# A minibinder for a Bacillus subtilis deacetylase

The target is N-acetyl-alpha-D-glucosaminyl L-malate deacetylase 1 from Bacillus subtilis. Its binding site combines an exposed strand edge with neighboring helices and loops.

Target sequence: MYNADVLAFGAHSDDVEIGMGGTIAKFVKQEKKVMICDLTEAELSSNGTVSLRKEEAAEAARILGADKRIQLTLPDRGLIMSDQAIRSIVTVIRICRPKAVFMPYKKDRHPDHGNAAALVEEAIFSAGIHKYKDEKSLPAHKVSKVYYYMINGFHQPDFVIDISDTIEAKKQSLNAYKSQFIPSKDSVSTPLTNGYIEIVEAREKLYGKEAGVEYAEGFFSKRMLMLDHDVLGGEQ

Starting binder, 68 residues: GDDDFDKPYMSLKDFVLDYFLDQAKEKSKDYDMDLDDIKDLFKDIFGDKDDYGVDDDDFEDILRRLNQ

The predicted pose of the binder on its target:
């Protein structure tokens, strides 16, 4: 078993980097174990190939310092609630045993992001049930911290994480996805090929400025945040 | 394993088989496992092998690695 600190789910490779690449790099600098799980192979993407996208995702994970990146083969544009999809995600959760899970925020123009969140939420609940069918030898695991990152969108987050020291690692990880963000003569024009990395950087700058730092990534919490350790900004 | 590589990118099949090898090694300390024992252990831990794309060649590979 891996006993991960963080397990981050995405619908498509690059989702996790867009939403929390700076936070991942920060956690790795803090010697936290971070795992990434992509639910689909993004096989319907307008640009690149499945094989190329896998190479880009592996490089992005290496840049951020993620411990493992796990690839599922759930259908792109077919992230529906099914027993098989839930069992696959439960298996990943129970092997990884994460303290915190991150997933896409549901308010997003791409339907796969909300559908991924629904699947992962169902799997988190089931992973904590001792008698869930396929888990006689995979011990149940209750995930105590459940958070959501933004891919597309600009929302008022529940909290931010300062990424001022890791914004460059985030940008480098996004640049590993050349097929998605960097136009070439053979590229199909998409929202990602026209300044998307710059828009993401601008979002993180705005969150940083609002919070009194240079850059920050915004998140939502499933449960109310308890702040009785940090309300005063330090120790006595 | 002896040919395990610490690569950051894995299929679900490889991730599951990597975990399974560790479990099978632990069980093999108690008795010699044959191919049927390995298949039964996998079913007990993960259920249907087809959910993960695991086949009999994978189980034969596990058995070979246990004997190293």

All structures and outcomes here come from computational predictions of the interface, not from measurements. Each replacement is made in the working design, the best binder so far, and judged against it.

## The strand edge and flanking helices

The first design changes tyrosine 9 to phenylalanine and phenylalanine 15 to leucine. Predicted binding is tentatively unchanged. On the binder's strand, Phe9 lacks the hydroxyl that could hydrogen-bond to target Gln71. In its first helix, Leu15 still touches target Ile70 and Ile95, so a smaller hydrophobe apparently suffices. Neither replacement is kept.

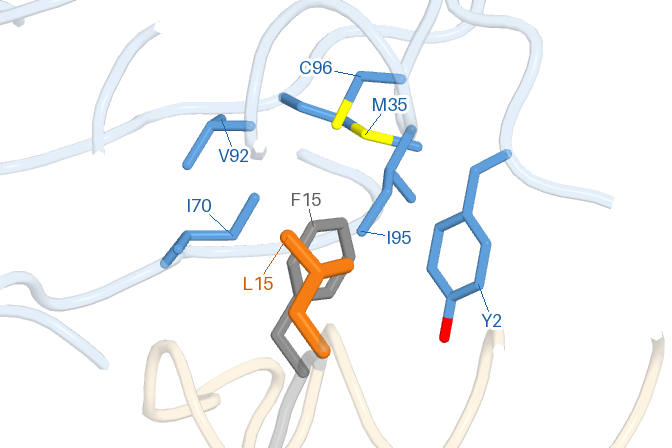
Phenylalanine 15 to leucine, with the old side chain gray, the new one orange, and target residues including Tyr2, Ile70 and Ile95 blue. These views use one predicted model apiece and draw its polar contacts as dashes; only those that persist from model to model count as bonds in the text.

With aspartate 6 to glutamate and aspartate 18 to valine, modelled binding holds steady. The binder's loop loses its salt bridge to target Lys68, while helical position 18 trades a hydrogen bond to target Tyr2 for packing. Neither polar contact seems essential, and the starting design stays.

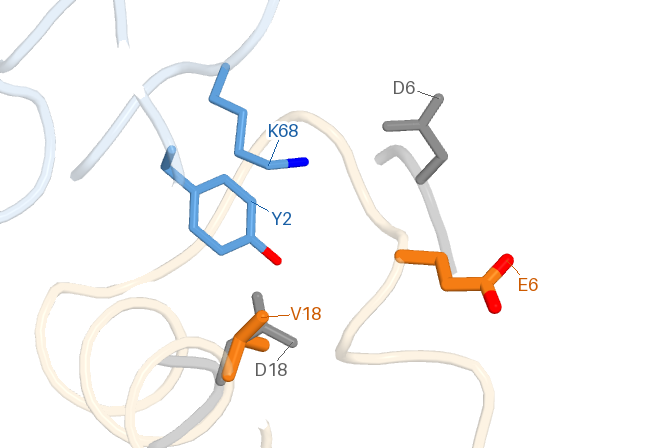
Aspartate 6 to glutamate and aspartate 18 to valine, beside target Tyr2 and Lys68.

For tyrosine 9 to glutamate with isoleucine 45 to threonine, the takeaway is that predicted binding deteriorates sharply. No reliable bound arrangement emerges. Binder Tyr9 originally rests against target Lys54 and Ala58, and binder Ile45 against target Leu138. More polar side chains may spoil this packing, though their effects cannot be separated.

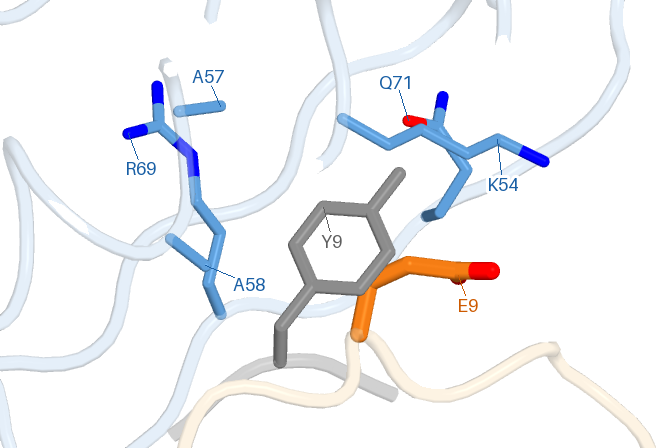
Tyrosine 9 to glutamate, with target Lys54, Ala58, Arg69 and Gln71.

The design with leucine 12 to tyrosine and phenylalanine 15 to isoleucine is expected to bind far worse, and its placement is uncertain. The original helix residues fit against target Leu72 and the patch around Ile70, respectively. Extra bulk at 12 or branching near the backbone at 15 could disturb that fit.

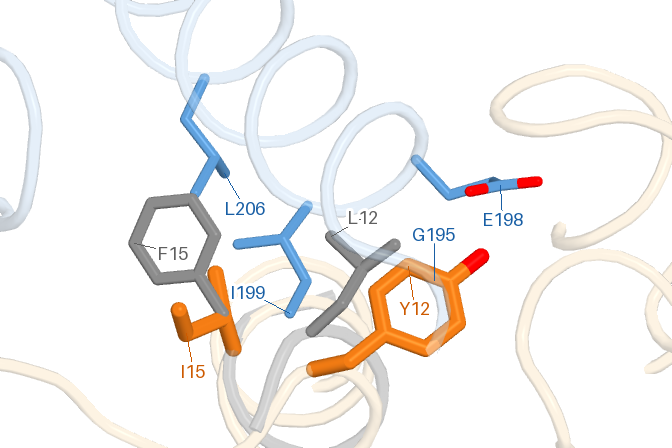
Leucine 12 to tyrosine and phenylalanine 15 to isoleucine, with the old binder overlaid on the new pose near target Glu198, Ile199 and Leu206.

Checked in silico, tyrosine 9 to proline with aspartate 30 to valine looks like a wash. Binder Pro9 still touches target Lys54, Arg69 and Gln71, suggesting that an aromatic ring is optional. Binder Pro8 loses its backbone hydrogen bond but gains packing, and position 30 makes no lasting contact. The starting design remains in place.

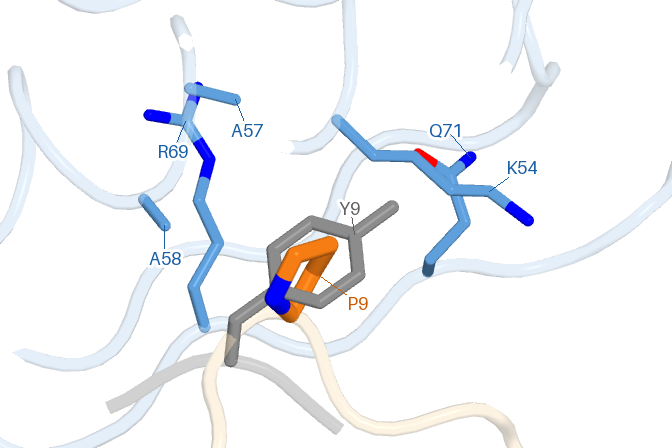
Tyrosine 9 to proline, beside target Lys54, Arg69 and Gln71.

## The strand, the second helix and its adjoining loop

As far as predicted binding goes, tyrosine 9 to phenylalanine with aspartate 51 to phenylalanine is slightly beneficial. Binder Phe9 keeps its packing without the hydrogen bond to target Gln71. Loop position 51 exchanges a salt bridge to target Arg87 for packing across Gln84, Arg87 and Ser88, whose side-chain carbons can support a ring. Both replacements enter the working design.

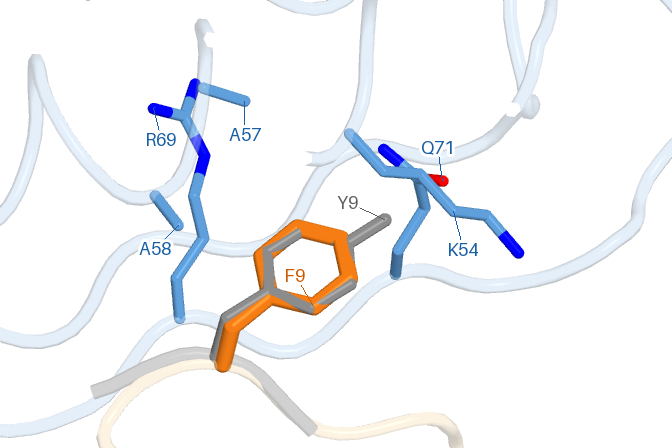
Tyrosine 9 to phenylalanine, beside target Lys54, Ala58, Arg69 and Gln71.

After phenylalanine 46 to glutamate and tyrosine 52 to aspartate, computed binding is greatly reduced, leaving no trustworthy pose. In the working design, Phe46 covers target Ile95 and Leu138, and Tyr52 both touches and hydrogen-bonds to target Thr91. Burying carboxylates on this largely nonpolar surface is probably costly, although either replacement could be responsible.

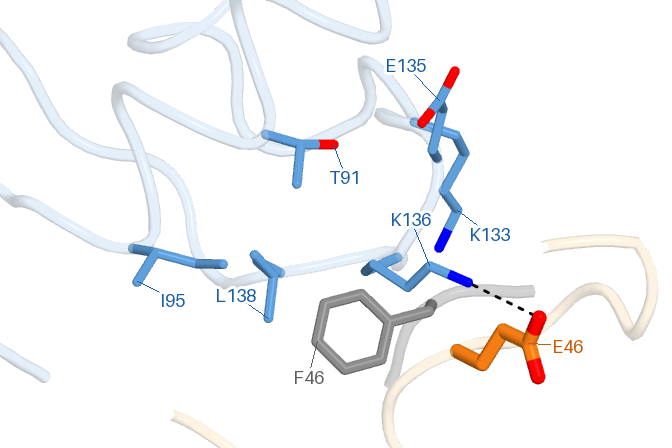
Phenylalanine 46 to glutamate, with target residues including Thr91, Ile95 and Leu138.

With phenylalanine 51 to threonine alone, predicted binding weakens. The short side chain hardly reaches target Gln84, Arg87 and Ser88, and binder Phe46 loses contact with target Arg87 and Ile95. This suggests that the ring's broad coverage matters, and Phe51 stays.

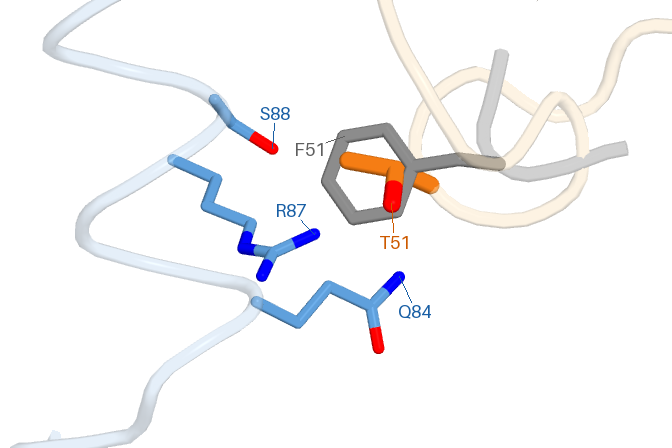
Phenylalanine 51 to threonine, beside target Gln84, Arg87 and Ser88.

## Around target Lys68 and Tyr2

For proline 8 to alanine, the computed verdict is that binding improves. This loop position keeps its backbone hydrogen bond to target Arg69, while binder Phe5 gains packing against target Ala58. Removing proline's constraint may let the loop settle, but the contacts at position 8 do not explain the gain. Ala8 is carried forward.

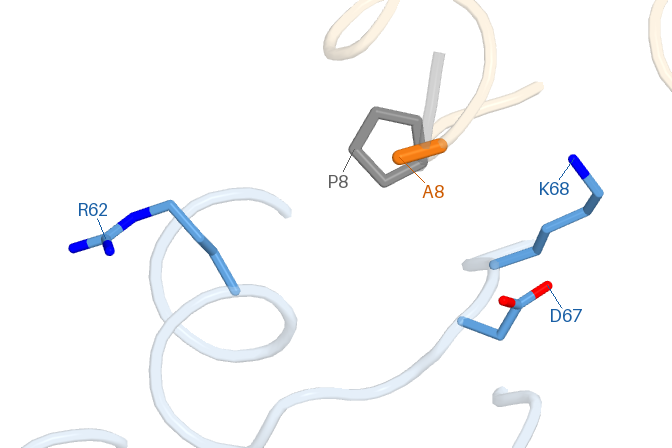
Proline 8 to alanine, near target Arg62, Asp67 and Lys68.

The design with alanine 8 to threonine and aspartate 18 to alanine is predicted to bind better. Binder Thr8 keeps the backbone bond and, along with Met10, gains packing against target Lys68. Binder Ala18 gives up a side-chain hydrogen bond to target Tyr2 but retains its backbone bond and packing. Covering lysine's long carbon chain may help, though neither replacement is tested alone. Both join the working design.

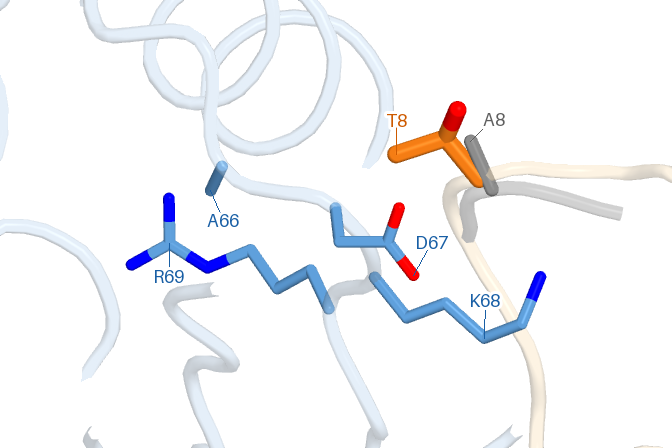
Alanine 8 to threonine, beside target Asp67, Lys68 and Arg69.

## The target's Leu138 loop and strand edge

In silico, isoleucine 45 to leucine with arginine 64 to aspartate makes little difference. In the binder's second helix, Leu45 keeps the backbone hydrogen bond to target Leu138 but loses the packing. Position 64, in the third helix, has no stable target contact either way. Neither is adopted.

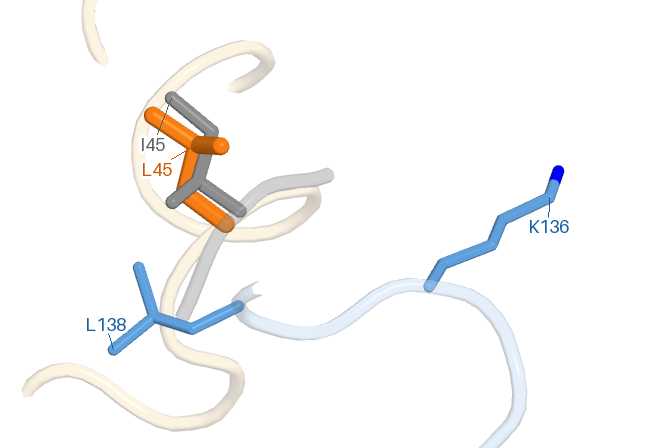
Isoleucine 45 to leucine, beside target Lys136 and Leu138.

For modelled binding, alanine 18 to isoleucine is neutral. The larger side chain reaches target Lys68 as well as Tyr2, but binder Phe15 loses its own contact with that tyrosine. These changes may cancel, and Ala18 stays.

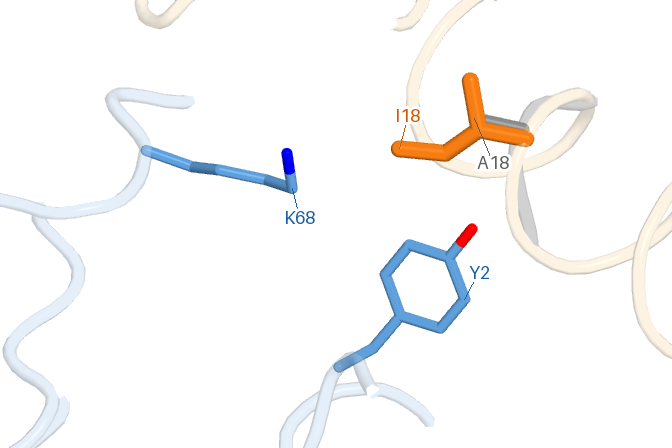
Alanine 18 to isoleucine, beside target Tyr2 and Lys68.

After serine 11 to threonine and isoleucine 45 to leucine, predicted binding appears unchanged. Strand position 11 only grazes target Gln71 in either form. Binder Leu45 again keeps just the backbone bond to target Leu138, suggesting that the lost packing matters little. The working design is retained.

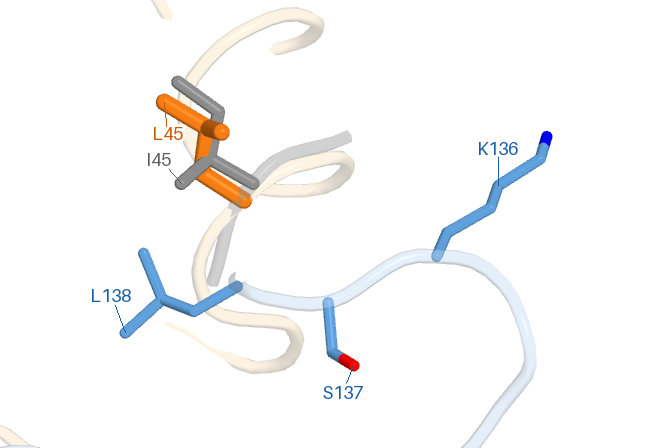
Isoleucine 45 to leucine, near target Lys136, Ser137 and Leu138.

With lysine 7 to serine and serine 11 to threonine, computed binding holds steady. Loop position 7 goes from brushing target Lys68 to forming a backbone hydrogen bond with it, while binder Ile45 loses its backbone bond to target Leu138. Gains and losses may balance, and neither replacement is kept.

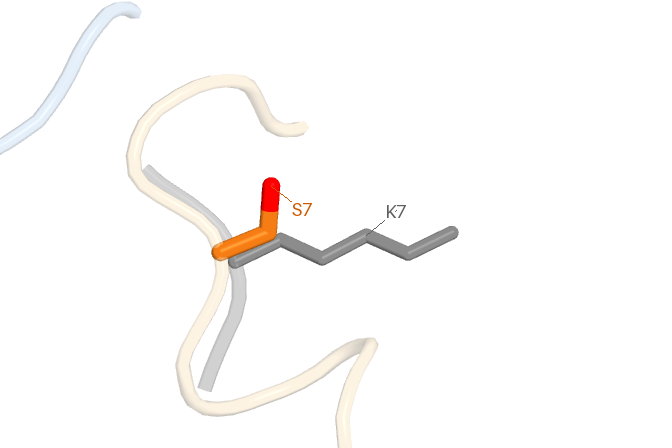
Lysine 7 to serine, with no target residue near enough to draw.

For methionine 10 to glutamine, the prediction is that binding deteriorates severely, with no dependable placement on the target. Binder Met10 pairs its backbone with target Arg69 and Gln71 and lays its side chain against Lys68. Glutamine is similar in size but polar, so nonpolar packing here probably supports the strand pairing or the binder's own fold. Met10 stays.

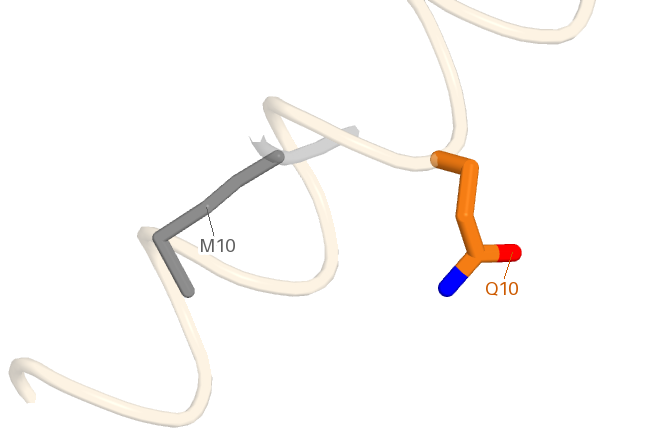
Methionine 10 to glutamine, with the old binder overlaid on the new pose and no target residue near enough to draw.

## The whole interface

The best design carries proline 8 to threonine, tyrosine 9 to phenylalanine, aspartate 18 to alanine and aspartate 51 to phenylalanine. Its predicted binding is far better than the starting design's, with moderate confidence in the modelled interface.

Final sequence: GDDDFDKTFMSLKDFVLAYFLDQAKEKSKDYDMDLDDIKDLFKDIFGDKDFYGVDDDDFEDILRRLNQ

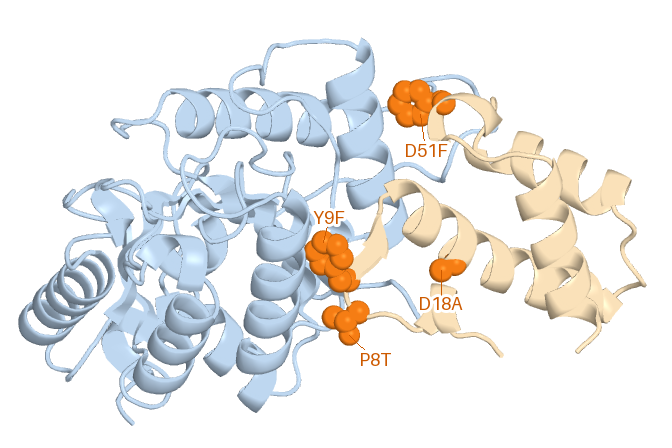
The final complex, with the target pale blue, the binder pale orange, and side chains that differ from the start as orange spheres.

The predictions favor a binder whose backbone at positions 8, 10 and 12 pairs with target Arg69 and Gln71, with threonine at 8 and methionine at 10 against target Lys68. They also favor hydrophobic cover over target Ile70, Ile95 and Leu138, supplied by binder Phe15, Tyr19 and Phe46, although Tyr19 is never varied. In the binder's loop, a ring at 51 suits the surface around target Arg87, and Tyr52 meets target Thr91.

Binder position 9 tolerates tyrosine, phenylalanine or proline, position 18 needs no charge, and position 45 accepts isoleucine or leucine. The predictions disfavor glutamine at 10 and threonine at 51. They also disfavor three pairs whose individual effects remain unresolved: Glu9 with Thr45, Tyr12 with Ile15, and Glu46 with Asp52.